Student: The target is a SpoIIAA-like protein from Pseudomonadota: MSVRFTIDHAARFVHAVAEGVCTLKDLEDYLDQIVVQGAMPYRKLWDCSQAKYQYTDADVMEVGARVSVYANMDPRGPIAIVATSPSTIEASLRFANLGGAKRPVKVFSTEAEARRWLFSQPEN

The starting design is a 77-residue minibinder: GMTEEEKKKKIKFHLIEARIALRLAEKYFKALKEELEKIEETGEGSEEEARRLYKLGVNMLEIAMDKLEEVAEVLAQ

Structure prediction before any mutation:
Amino acid sequence: MSVRFTIDHAARFVHAVAEGVCTLKDLEDYLDQIVVQGAMPYRKLWDCSQAKYQYTDADVMEVGARVSVYANMDPRGPIAIVATSPSTIEASLRFANLGGAKRPVKVFSTEAEARRWLFSQPEN
Amino acid sequence: GMTEEEKKKKIKFHLIEARIALRLAEKYFKALKEELEKIEETGEGSEEEARRLYKLGVNMLEIAMDKLEEVAEVLAQ
């Protein structure tokens, strides 16, 4: 699995790390777990600094439809994205902005800055 | 109206949404079954969690039907 994550229900916090080639299935499996475990409103730290996305417009449509379905349920909590390459930043923002309901999204080059911002944000 | 290309994209998007909602409903009901088994067999499960999983599963079925109705509306144009 190119995506590893932990859900801390007490802290209402998700830490996800993507490494290597991140497939559509890896993203779908991660997103489904966030929904099933009730972590949609939690603060999310998504570290894809060591990841490479390979996706098509059809893949973007699939993820977008998935996020749209989730948005009909619980409001999404804020997400801080750790990414350094321009292509990974663009892809992460594209995915983070898909779906219906808006949520705070910001990109950082370091985990420390991402955590600082993330925990300054309100939960849902 | 929409062009034929726009209709096709809208139909495709809603069909994908419906499929995803149905898959999630299945996952919720599987998790519900597992939670009920914990309650019955070990006394550890949570009735609150079971109720949550049931409600979310049913809600996903409703979302799937709503998306299929959207498809039907586009096809009727």

How does it sit?

Tutor: The structures and binding effects here are all computed, and would need experiments to confirm them. On binder helix 1, F13, I16 and I20 cover a target helix from M61 to V69, while E17 hydrogen-bonds to target S68. Binder R19 and K27 form salt bridges with target E62 and D32, and binder Y28 rests against target V35, V36 and M73. Helix 2 adds contacts around target V36, V69, N72 and M73. From here on, residues are the binder's unless marked as the target's.

Student: What does I20E/A21F/I63L do?

Tutor: It is predicted to bind far more weakly, with no reliable pose. I20 lay against target A65, R66 and V69, so burying a charge there may be costly. The added bulk at 21 or the reshaped side chain at 63 could also contribute.

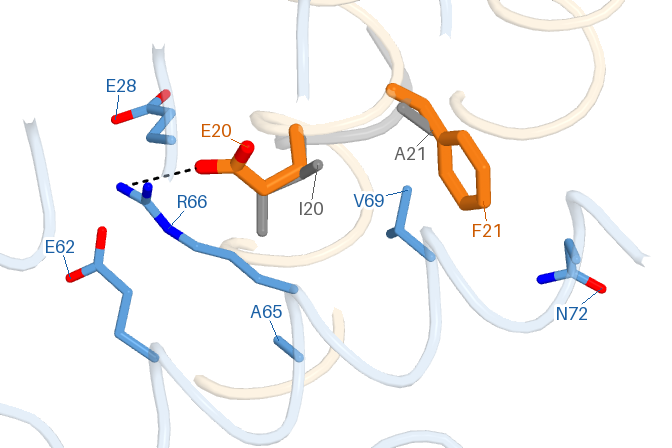
I20E and A21F near target A65, R66 and V69, with old side chains gray, new ones orange and target residues blue. The close-ups each come from a single predicted structure, whose polar contacts are dashed; the text follows the consensus of the predictions, so the two can differ.

Student: And I20Y?

Tutor: That is expected to reduce affinity. Tyrosine hydrogen-bonds to target D32 and reaches target Y70, but gives up target A65. The compact isoleucine seems to fit this spot better.

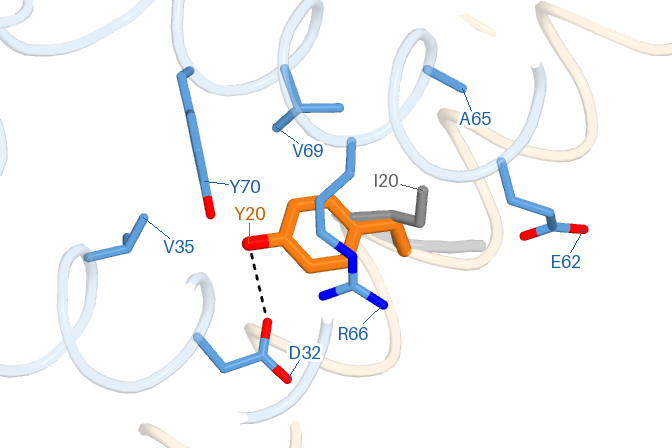
I20Y among target D32, A65, R66, V69 and Y70.

Student: What about E17L/N59Y/K67H?

Tutor: A large predicted loss, and the binder's placement becomes uncertain. Leucine cannot make the hydrogen bond from E17 to target S68. That is a plausible cause, since N59 and K67 only grazed the target, but the effects cannot be separated.

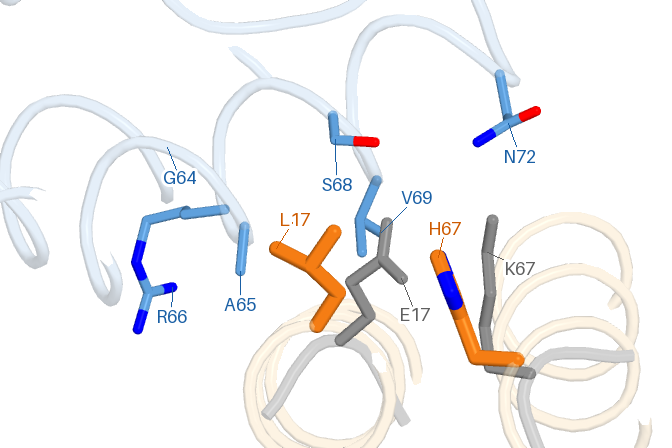
E17L and K67H overlaid on the earlier pose, near target S68, V69 and N72.

Student: How does E17Y fare?

Tutor: The predicted effect is strongly negative, again without a dependable pose. E17 lies across target A65 and V69 while bonding to target S68, and a bulky ring probably cannot do both jobs.

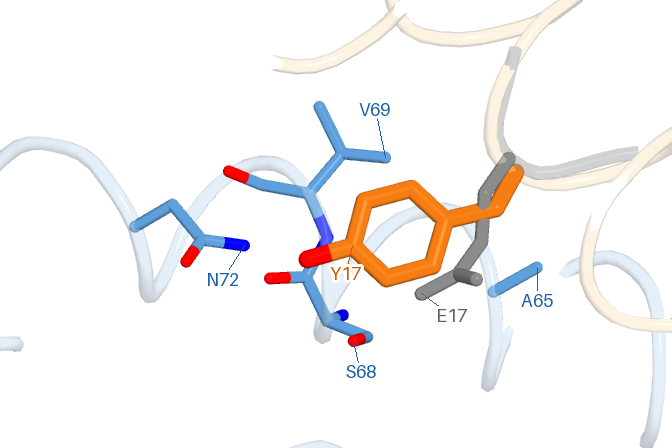
E17Y overlaid on the earlier pose, beside target A65, S68 and V69.

Student: And R19H/Y28F?

Tutor: This design is predicted to bind more tightly and becomes the running best. H19 gives up the salt bridge to target E62. F28 loses the hydrogen bond to the backbone of target V35, yet stays against target V35, V36 and M73. That nonpolar patch may prefer a ring without a hydroxyl, though either change could be responsible.

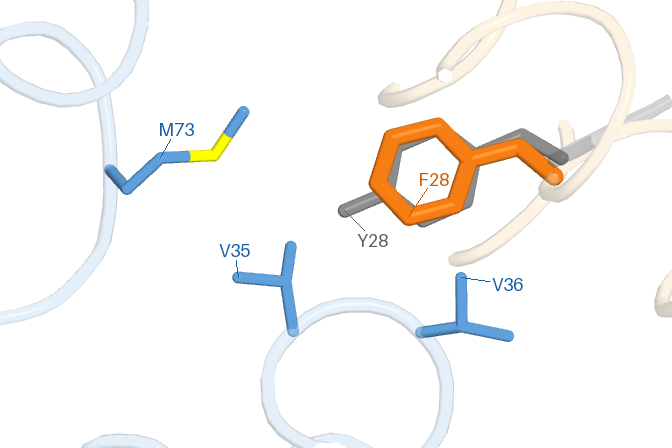
Y28F beside target V35, V36 and M73.

Student: Building on that, what does F13Q/R52K do?

Tutor: Predicted binding is about the same, so neither change is kept. Q13 loses most of the ring's packing on target G64 and A65, K52 drops the hydrogen bond to the backbone of target V36, and K12 and I16 leave target M61. New contacts, from L24 to target R66 and F28 to target Y70, may compensate.

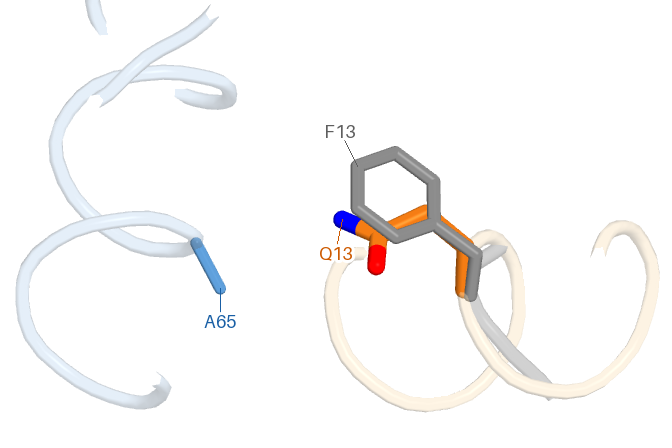
F13Q near target A65, with the old binder overlaid on the new pose.

Student: What about E17V/L24Y/F28E?

Tutor: It is expected to hurt. The binder adopts another pose, with V17 on target I89 and V107, Y24 on target E90 and R94, and E28 without a stable partner. Losing the bond to target S68 and offering a charge to a nonpolar patch may both disfavor the original site.

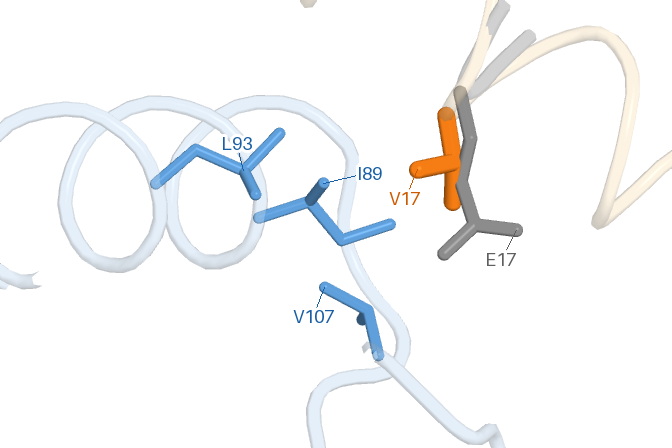
E17V near target I89, L93 and V107, with the old binder overlaid on the new pose.

Student: And E17K/E49D?

Tutor: That pair is expected to reduce affinity sharply. K17 keeps the glutamate's contacts, even the hydrogen bond, and position 49 stays off the interface. However, F13, I16 and I20 lose their packing on target G64, A65 and V69, respectively. Perhaps the longer, positive lysine unsettles helix 1.

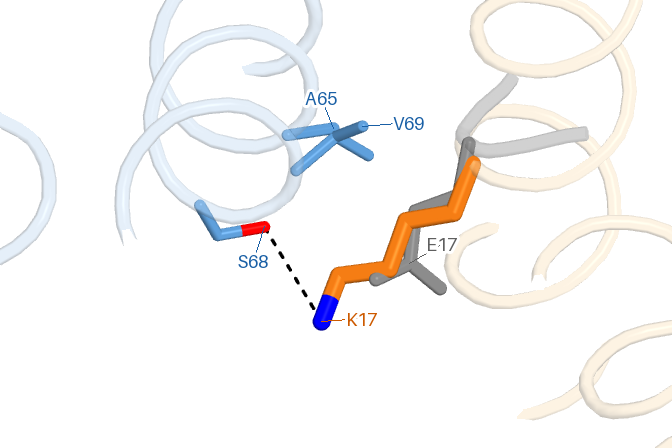
E17K beside target A65, S68 and V69.

Student: What happens with K12R/F28Y?

Tutor: It is predicted to bind much more weakly. R12 still touches target M61, but the restored tyrosine leaves target V35 and does not recover its hydrogen bond. L24 and K27 also stop packing against target D32, suggesting that this end of the interface loosens.

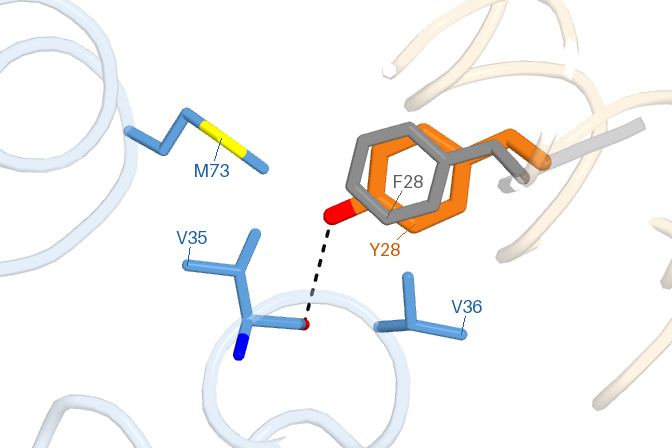
F28Y with target V35, V36 and M73.

Student: And E17K/E49R/L53A?

Tutor: The predicted loss is large, and no trustworthy pose emerges. E49 had no lasting contact and L53 only brushed target V36, so suspicion falls again on replacing E17, although that change is not isolated here.

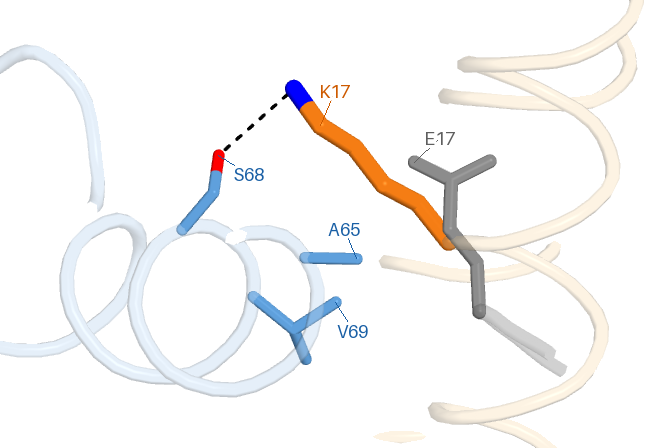
E17K near target A65, S68 and V69.

Student: What does L56N do?

Tutor: It is expected to enhance affinity, and joins R19H/Y28F in the running best. The leucine had only a glancing contact with target M73, whereas asparagine settles against it. A small polar side chain may suit this edge of the interface.

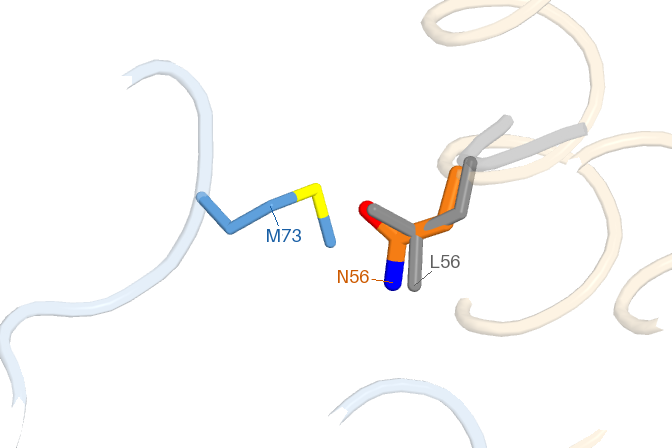
L56N beside target M73.

Student: How about E70K?

Tutor: The predicted effect is neutral, so E70 stays. Neither side chain holds a contact with the target, which probably explains why reversing the charge matters so little.

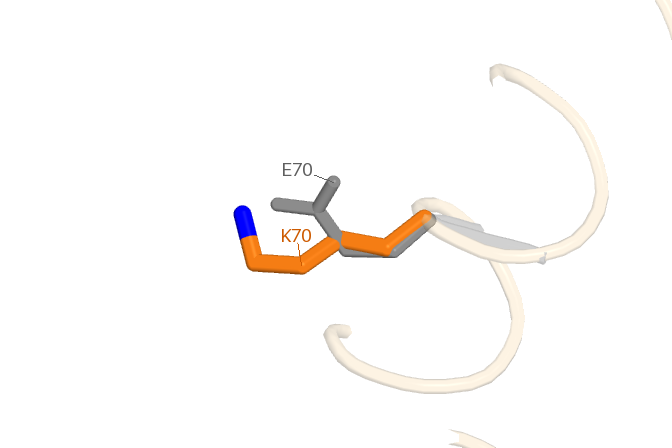
E70K, with no target residue near enough to draw.

Student: And K27T?

Tutor: Here the predicted effect is negative. Threonine touches target V36 but forfeits the lysine's packing and salt bridge with target D32. That acidic residue apparently favors a long, positive partner.

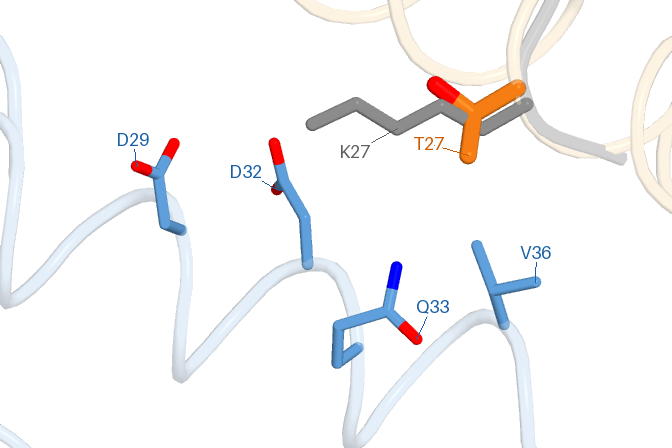
K27T near target D29, D32, Q33 and V36.

Student: What about K12R by itself?

Tutor: Predicted affinity hardly moves, and K12 stays. Position 12 loses target M61, and I16 loses target M61 and E62, so those contacts appear dispensable. This also points to F28Y as the likelier culprit in the earlier pair, although that design lacked L56N.

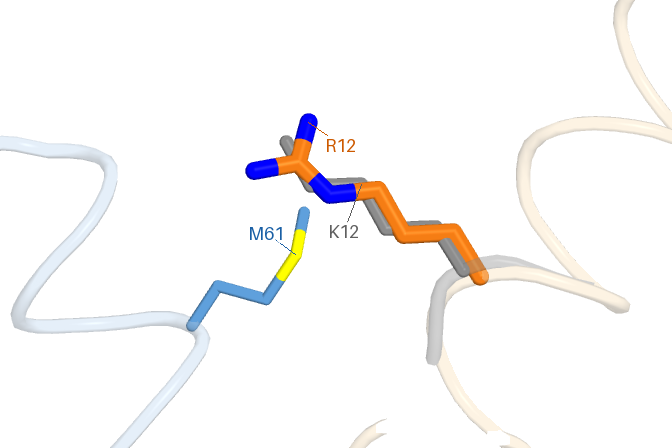
K12R near target M61.

Student: And I63M?

Tutor: It is predicted to bind about as tightly, and is not kept. Methionine retains target N72 and also reaches target V69, but the extra contact brings no evident benefit.

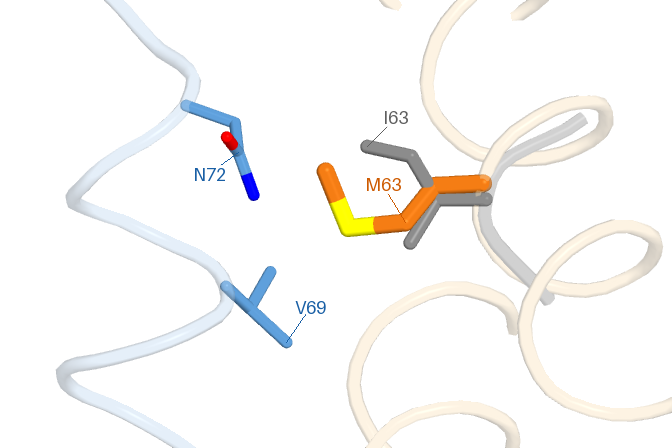
I63M beside target V69 and N72.

Student: What does K10A/N59L/I63V do?

Tutor: It gives a predicted gain and becomes the running best. V63 rests on target N72 as isoleucine did, L59 skims target M73 as well as N72, and position 10 remains off the interface. These small differences do not explain the gain, and no single change can take the credit.

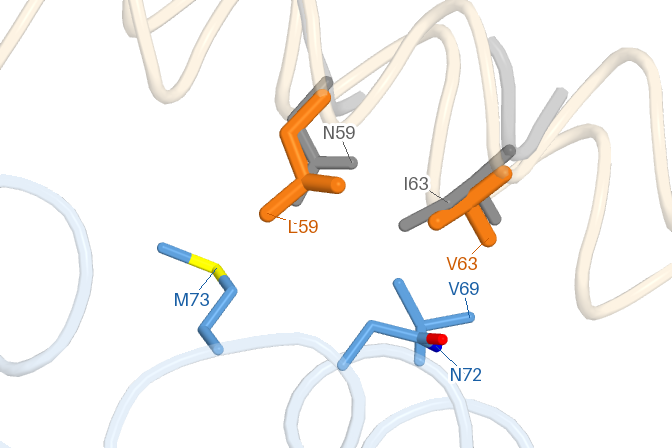
I63V and N59L near target V69, N72 and M73.

Student: Which design is best overall?

Tutor: The one carrying K10A/R19H/Y28F/L56N/N59L/I63V, which has a confidently modelled interface and is predicted to bind far more tightly than the start: GMTEEEKKKAIKFHLIEAHIALRLAEKFFKALKEELEKIEETGEGSEEEARRLYKNGVLMLEVAMDKLEEVAEVLAQ

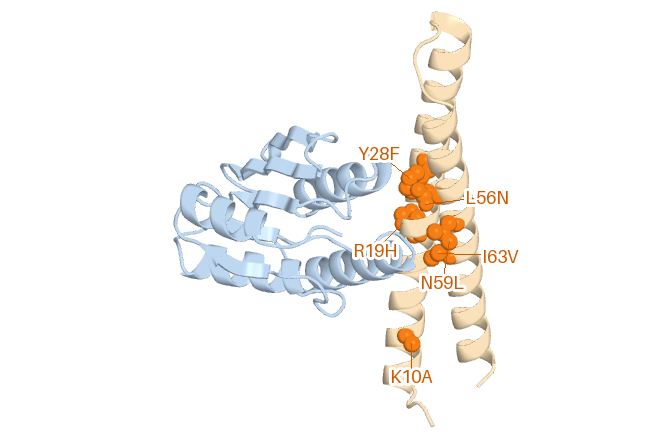
The final complex, with the target pale blue, the binder pale orange and side chains that differ from the start as orange spheres.

Student: So what does this target want from a binder?

Tutor: The predictions favor nonpolar packing along helix 1, supported by well-placed polar contacts. They prefer isoleucine at 20 against target A65, R66 and V69, glutamate at 17 bonding to target S68, and lysine at 27 pairing with target D32. Phenylalanine at 28 appears to suit target V35, V36 and M73, while I16 and L24 fill out the face. On helix 2, they favor asparagine at 56 beside target M73, with M60 alongside, and accept several nonpolar side chains at 63 against target N72.

There seems to be latitude at 12, 13, 52 and 70, and the salt bridge from 19 appears unnecessary. The predictions argue against replacing E17, since every design doing so fares worse, and against tyrosine at 20 or threonine at 27. Glutamate at 20 and tyrosine or glutamate at 28 also look unfavorable, though that evidence comes only from combined changes.